Editing a helical minibinder against a DUF6916 protein

The target is a DUF6916 domain-containing protein from Bacteroidota, and the sequence used may be just one domain of it. Its binding site spans several beta strands and neighboring loops, mixing hydrophobic side chains with polar and charged ones.

Target sequence: MDIALLTLNDFDTLINNVFTIRISDEVQLEAELIELTKLNNYSPLERNPFSIVFRTEQKNEYYEQGIFIVVHPEKGDLQLFLSPLGFDDVGMKYEAVFS

Starting binder, 94 residues in three helices: DEEEEKEEVKEFENFIMDFVRRALEKVIKRPSKDISPDEINIIRERVKKIKALAQDLVQVISSGDKKKIRKIIKELRKEIMKLKKYLKKIKKKQ

Modelled complex:
């Protein structure tokens, strides 16, 4: 899958749906897509920039930022750079930012 | 040979992304003190830009476009340096 072709529209109908995040060959998590945000792009070279937020049900543990596979139901396996944002009442939130 | 090149690209990707990860980790853990809301917002926006460039790098490395890869790495280093400089400036004011 060519990640450069992803847009906010590829995710907006999937808000509150559960995605699989593959941390490694042996470890995967389920995460809910809870937020999509349009961003201001100072450099208008490619797609309109946006961010998405996934939330797991991790209560105490979390993974440091890294490249993980997020399984999109239509687009397949996506290599995303995910960063932890912090816990809420449900679990740890992770952000991907696209420009 | 194609398999070997893919392994080399992946090793390079891992190295760069580890560098980005360490840089962001230092920023996130750094201060728990008197940082203004405006300063926090600047840091957050610069971190978002670094995250976007990191995502762009993941995409471009897999394409094999070496010219584009070098351009993104250059921008990523520039943005990380700007953020480090800004954090030093904030620390000096304290």
């Amino acid at each position: 899958m060519d990640i450069a072709l992803l847009t906010l529209n590829d995710f907006d109908t999937l808000i509150n749906n559960v995605f699989t995040i593959r941390i490694s060959d042996e470890v995967q998590l389920e995460a809910e897509l809870i937020e999509l945000t349009k961003l201001n792009n100072y450099s208008p070279l490619e797609r309109n920039p946006f961010s998405i937020v996934f939330r797991t049900e991790q209560k105490n543990e979390y993974y440091e930022q890294g490249i993980f596979i997020v399984v999109h139901p239509e687009k397949g396996d996506l290599q995303l750079f995910l960063s932890p944002l912090g816990f809420d009442d449900v679990g740890m939130k992770y952000e991907a930012v696209f420009s | 040979d194609e398999e070997e090149e893919k392994e080399e690209v992946k090793e390079f990707e891992n190295f760069i992304m580890d560098f980005v990860r360490r840089a962001l980790e230092k920023v996130i853990k750094r201060p728990s003190k008197d940082i203004s809301p405006d300063e926090i917002n600047i840091i957050r926006e610069r971190v978002k830009k670094i995250k976007a460039l990191a995502q762009d790098l993941v995409q471009v490395i897999s394409s094999g476009d070496k010219k584009k890869i070098r351009k993104i790495i250059k921008e990523l280093r520039k943005e990380i340096m700007k953020l480090k400089k800004y954090l030093k400036k904030i620390k000096k004011k304290q």

All structures and binding outcomes here are computed predictions, and none has been measured. Each variant is built on the current lead, the best design so far, and compared with it. Edits are always in the binder, and because they come in pairs, neither can be credited alone.

Variant 1. Binding-wise, the Q55N/I61K variant is predicted to be improved. In helix 2, Gln55 hydrogen-bonds to the backbone of target Gln79 and Phe81. The shorter Asn55 instead bonds to the backbone of Phe81 and Val97 and rests against both, so its amide may suit the gap between these strands. Lys61 only grazes target Gln79. The binder also shifts: its Met17 and Lys51 gain hydrogen bonds to target Gln65 and Ser83, while its Arg21 and Leu24 lose contacts. Both edits are kept.

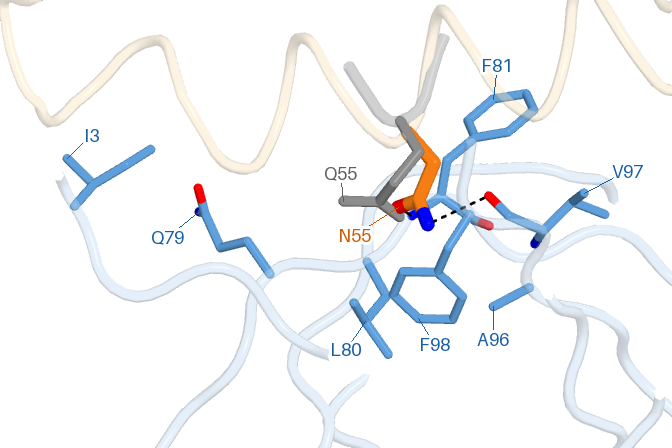
Q55N near target Gln79, Phe81 and Val97, with the old side chain in gray, the new one in orange and target residues in blue. The close-ups each come from a single predicted structure, whose polar contacts are dashed; the text counts only contacts that most of the models share.

Variant 2. Our model suggests that E13L/E79A enhances recognition of the target. Position 13, in helix 1, lies against target Ile67 before and after, but leucine is plausibly a better partner than a charged glutamate for that hydrophobic side chain. Position 79, in helix 3, has no lasting target contact either way. Binder Lys61 gains a hydrogen bond to target Gln79. This variant becomes the current lead.

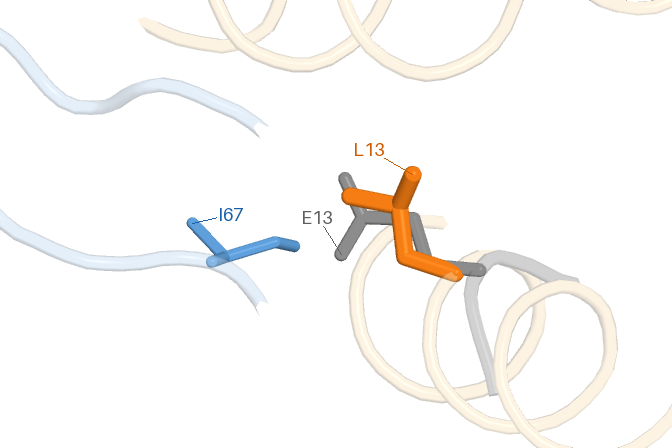
E13L beside target Ile67.

Variant 3. K29N/Q59M appears strongly detrimental to predicted binding. In the current lead, helix 2 residue Gln59 touches target Leu6 and Phe98 and hydrogen-bonds to Arg47. Met59 lies against Leu80 and Phe98 but loses the bond, which may leave the arginine short of a polar partner. In helix 1, Asn29 gives up a faint contact with target Tyr62. Neither edit is kept.

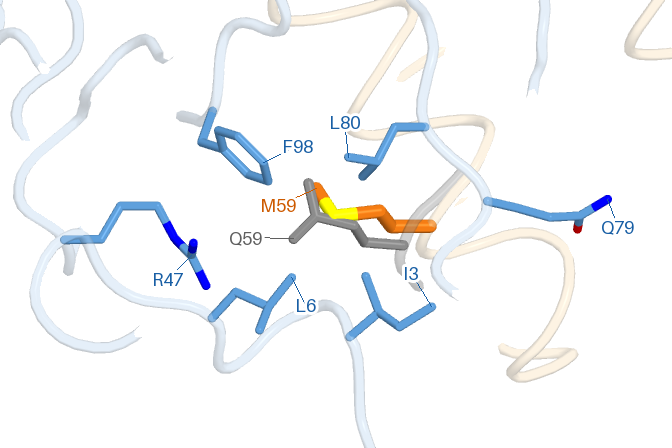
Q59M among target Leu6, Arg47, Leu80 and Phe98.

Variant 4. In this binder, V20L/Q59E boosts predicted binding. Glu59 has glutamine's reach plus a negative charge, turning the hydrogen bond with target Arg47 into a salt bridge. It also packs against Leu5 and Leu6 and bonds to the Leu6 backbone. In helix 1, position 20 trades valine's contact with target Gln65 for leucine's with Phe81. Both changes make chemical sense, and both carry forward.

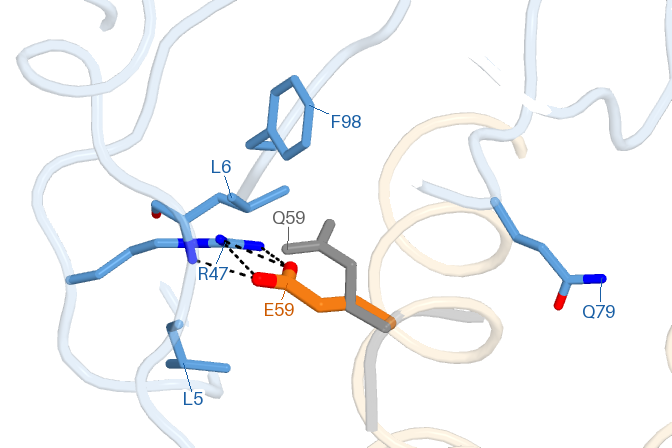
Q59E with target Leu5, Leu6 and Arg47.

Variant 5. The computed binding call for L53I/A54L against the target is a large loss. The variant has no reliable bound arrangement, so only the old contacts can guide us. In helix 2, Ala54 sits against target Phe81, where leucine may be too bulky. Leu53 merely brushes target Pro44 and Ser99, though beta-branched isoleucine may suit the helix less well. The current lead stands.

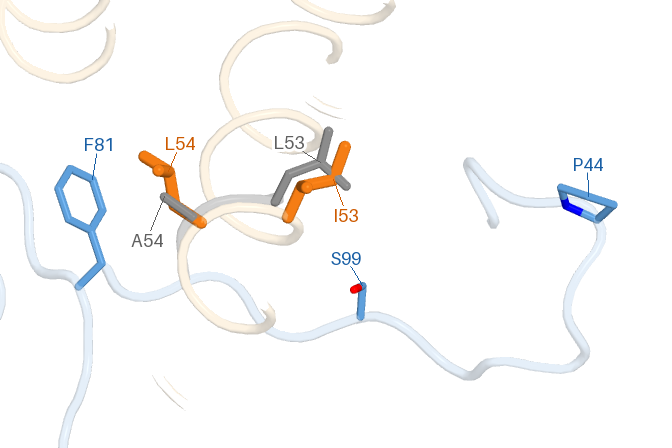
L53I/A54L near target Pro44, Phe81 and Ser99.

Variant 6. D56K/S63L probably impairs binding severely, and the model cannot place the binder with confidence. Asp56, in helix 2, forms a salt bridge with target Arg47, hydrogen-bonds to the side chain and backbone of Ser99, and contacts Leu45. Lysine would be expected to disrupt this network and repel the arginine. Ser63, further along the helix, only skims target Ile3. Both edits are dropped.

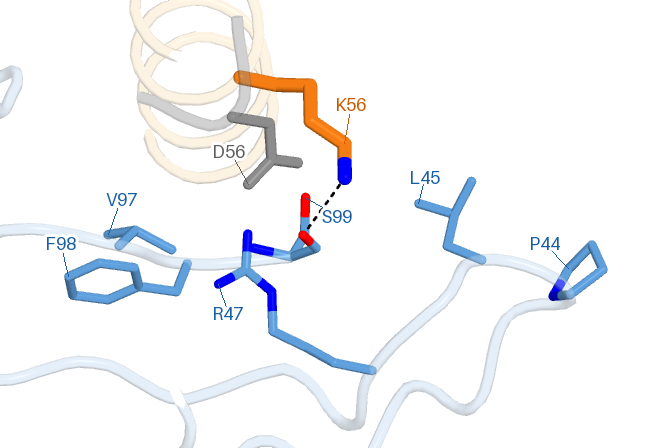
D56K with target Leu45, Arg47 and Ser99.

Variant 7. Binding-wise, the L20M/E59D variant is predicted to be greatly impaired, with no trustworthy complex. Aspartate keeps the charge of Glu59 but is one carbon shorter, perhaps too short to engage both target Arg47 and the Leu6 backbone. A more flexible Met20 might also sit less well than leucine on target Phe81. Leu20 and Glu59 stay.

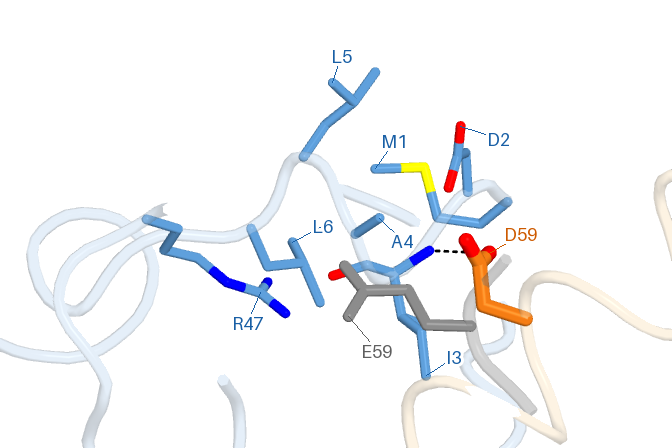
E59D near target Leu5, Leu6 and Arg47.

Variant 8. Our model suggests that A52K/K71M greatly hinders recognition of the target, leaving the binder's position uncertain. Ala52, in helix 2, lies against target Val97, where a long, charged lysine may not fit. In helix 3, Lys71 touches target Pro44 and hydrogen-bonds to its backbone, a bond that methionine's side chain cannot make. The pair is discarded.

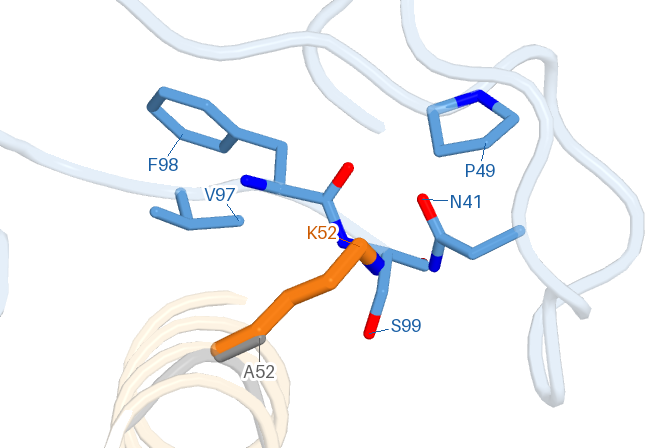
A52K near target Val97, Phe98 and Ser99, with the variant laid onto the earlier design's pose.

Variant 9. K48R/K51R appears beneficial to predicted binding. Both positions lie in helix 2. Lys48 has no persistent contact in the current lead, whereas Arg48 forms a salt bridge with target Glu95 and lies against Val97. Arg51 retains lysine's contacts with target Phe81 and Ser83 and adds a hydrogen bond to Gln65. Arginine's longer reach and broad hydrogen-bonding tip may explain the gain. Binder Leu20 also picks up contact with Gln65. This variant is the new current lead.

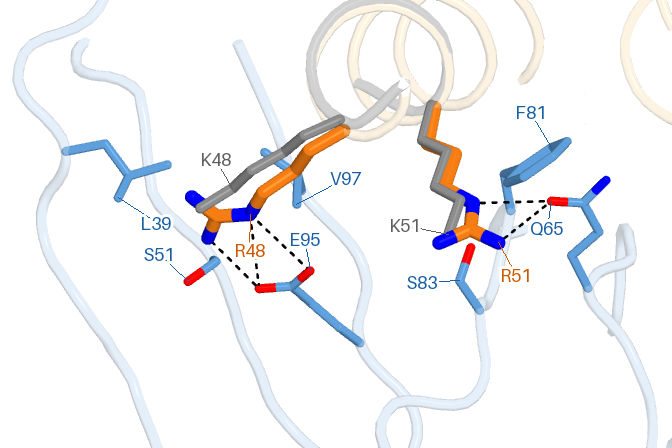
K48R/K51R with target Gln65, Phe81, Ser83, Glu95 and Val97.

Variant 10. In this binder, L24R/K68L does not appreciably alter predicted binding. Helix 1 residue Leu24 has no regular target contact, and Arg24 adds a salt bridge with target Glu64. In helix 3, Leu68 keeps lysine's contact with target Leu45 and adds Met1. These extra contacts bring no clear benefit, perhaps because they lie at the rim of the site. The current lead is unchanged.

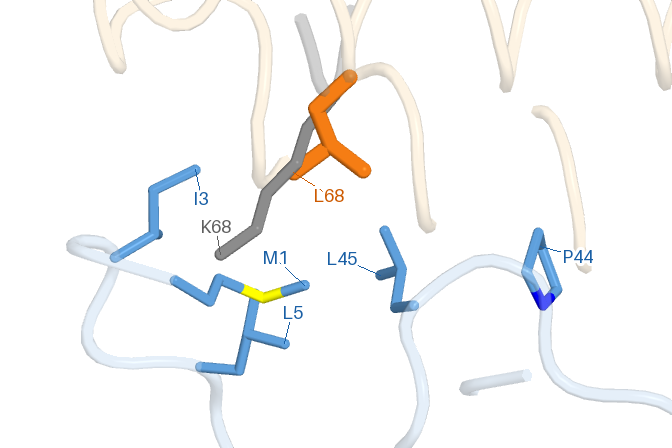
K68L beside target Met1 and Leu45.

Variant 11. The computed binding call for I72A/E75D against the target is a heavy loss, with no dependable docking. In helix 3, Ile72 covers target Pro44 and Leu45, and alanine would remove much of that hydrophobic packing. Glu75 makes only glancing contact with target Tyr42 and Pro44, but aspartate is also less favorable in a helix. Neither edit carries forward.

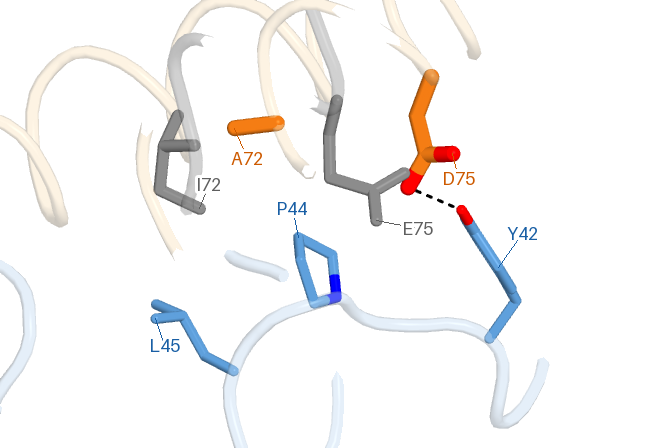
I72A/E75D near target Tyr42, Pro44 and Leu45.

Variant 12. R21K/S62E probably makes no real difference to binding in the model. Position 21, in helix 1, brushes target Gln65 as either arginine or lysine. In helix 2, Ser62 has no sustained contact and Glu62 just reaches target Ile3. Such marginal contacts fit the flat outcome, and the current lead remains.

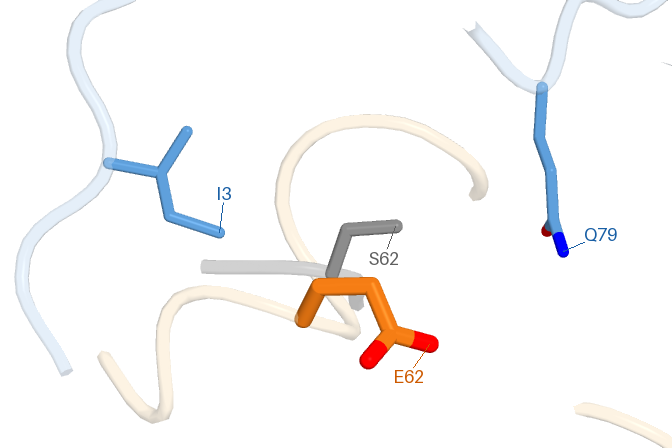
S62E near target Ile3 and Gln79.

Variant 13. Binding-wise, the E59R/E75D variant is predicted to be badly impaired. Arg59 rests on target Ile3 and Phe98 but puts a positive charge near Arg47, likely causing repulsion where Glu59 forms a salt bridge. The bond to the Leu6 backbone disappears too. Asp75 only grazes target Pro44, and binder Lys71 and Ile72 lose their hydrogen bond and packing, respectively, with that proline. The edits are set aside.

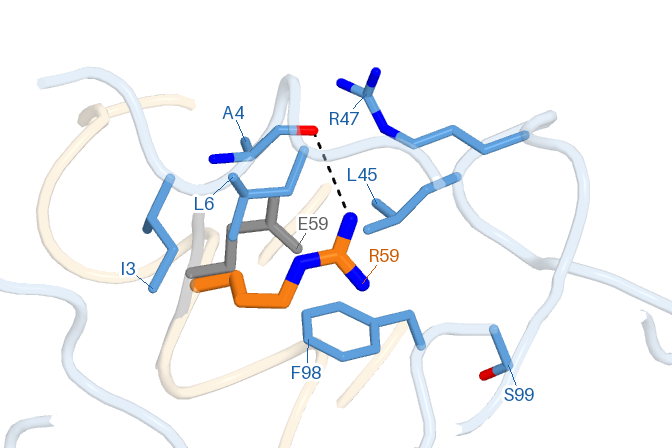
E59R among target Ile3, Leu6, Arg47 and Phe98.

Variant 14. Our model suggests that S63K/K71L has little effect on recognition of the target. Where Ser63 skims target Ile3, Lys63 packs against Ile3 and Leu5 and bonds to the Ala4 backbone. Leu71 stays against target Pro44 but loses lysine's hydrogen bond. The gain and loss may cancel, or both may be minor. Either way, the Lys71 bond looks dispensable here, so its loss alone is an unlikely explanation for variant 8. We stay with the current lead.

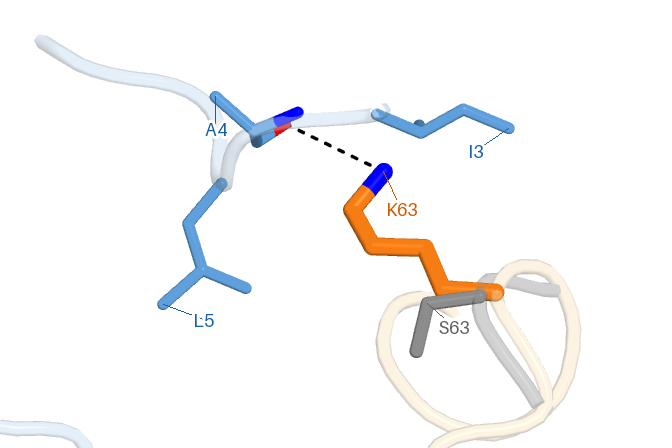
S63K with target Ile3, Ala4 and Leu5.

Variant 15. S62K/D65Y appears inconsequential for predicted binding. Neither original residue holds a steady target contact. Lys62 comes lightly up to target Asp77, and Tyr65, in the loop between helices 2 and 3, lies on target Ile3. Extra contact with the target's N-terminal segment again seems to add little, and neither edit is adopted.

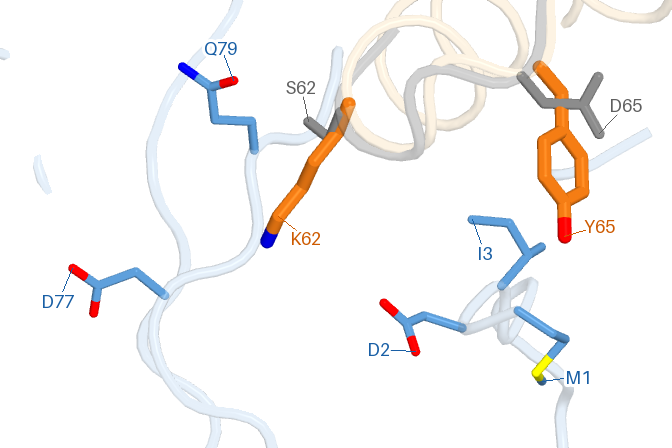
S62K/D65Y near target Ile3 and Asp77.

Variant 16. In this binder, D56N/E75N sharply reduces predicted binding, and no convincing complex emerges. Asparagine is about the size of Asp56 but cannot form its salt bridge with target Arg47, which suggests that charge matters here. Losing Glu75 may also contribute: every variant that replaces it fares badly, although its light contacts with target Tyr42 and Pro44 do not explain why. Both edits are dropped.

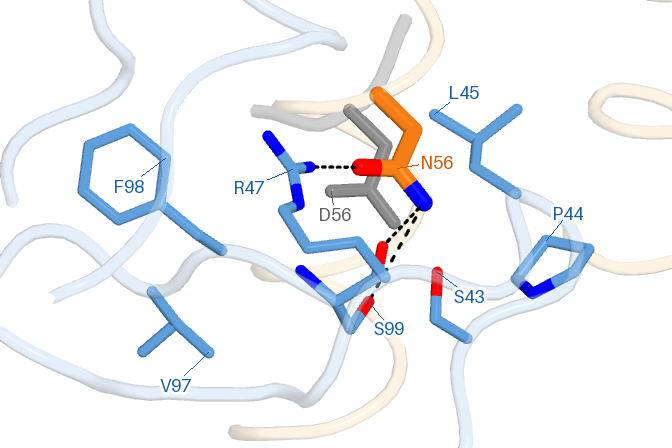
D56N with target Leu45, Arg47 and Ser99.

The best design overall is variant 9, which carries E13L/V20L/K48R/K51R/Q55N/Q59E/I61K/E79A. It is predicted to bind far better than the starting design, and its interface is modelled with confidence.

Final sequence: DEEEEKEEVKEFLNFIMDFLRRALEKVIKRPSKDISPDEINIIRERVRKIRALANDLVEVKSSGDKKKIRKIIKELRKAIMKLKKYLKKIKKKQ

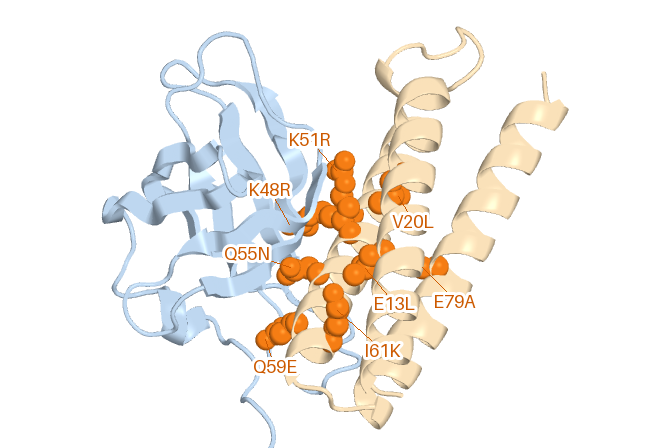
The whole final complex, with the target in pale blue, the binder in pale orange and side chains that differ from the start as orange spheres.

For this target, the predictions favor an interface centered on binder helix 2. Acidic Asp56 and Glu59 pair with target Arg47, and position 59 seems to need both reach and a hydrogen-bond acceptor. Asn55 supplies a short amide for the backbone of target Phe81 and Val97, flanked by small alanines at 52 and 54. Arg48 reaches target Glu95, while Arg51 bonds to Gln65 and Ser83. On either side, the models favor nonpolar packing: binder Leu13, Met17 and Leu20 over the target's Ile67, Phe81 and Gln65 patch, Val58 on Ile67, and Ile72 on Pro44 and Leu45.

With the caution that every edit is tested in a pair, the predictions argue against positive charge near target Arg47, a neutral residue at binder position 56, a short or nonpolar one at 59, bulk at 52 or 54, and trimming Ile72 or Glu75. Added contacts at the rim, around target Met1, Ile3 and Glu64, bring little predicted reward.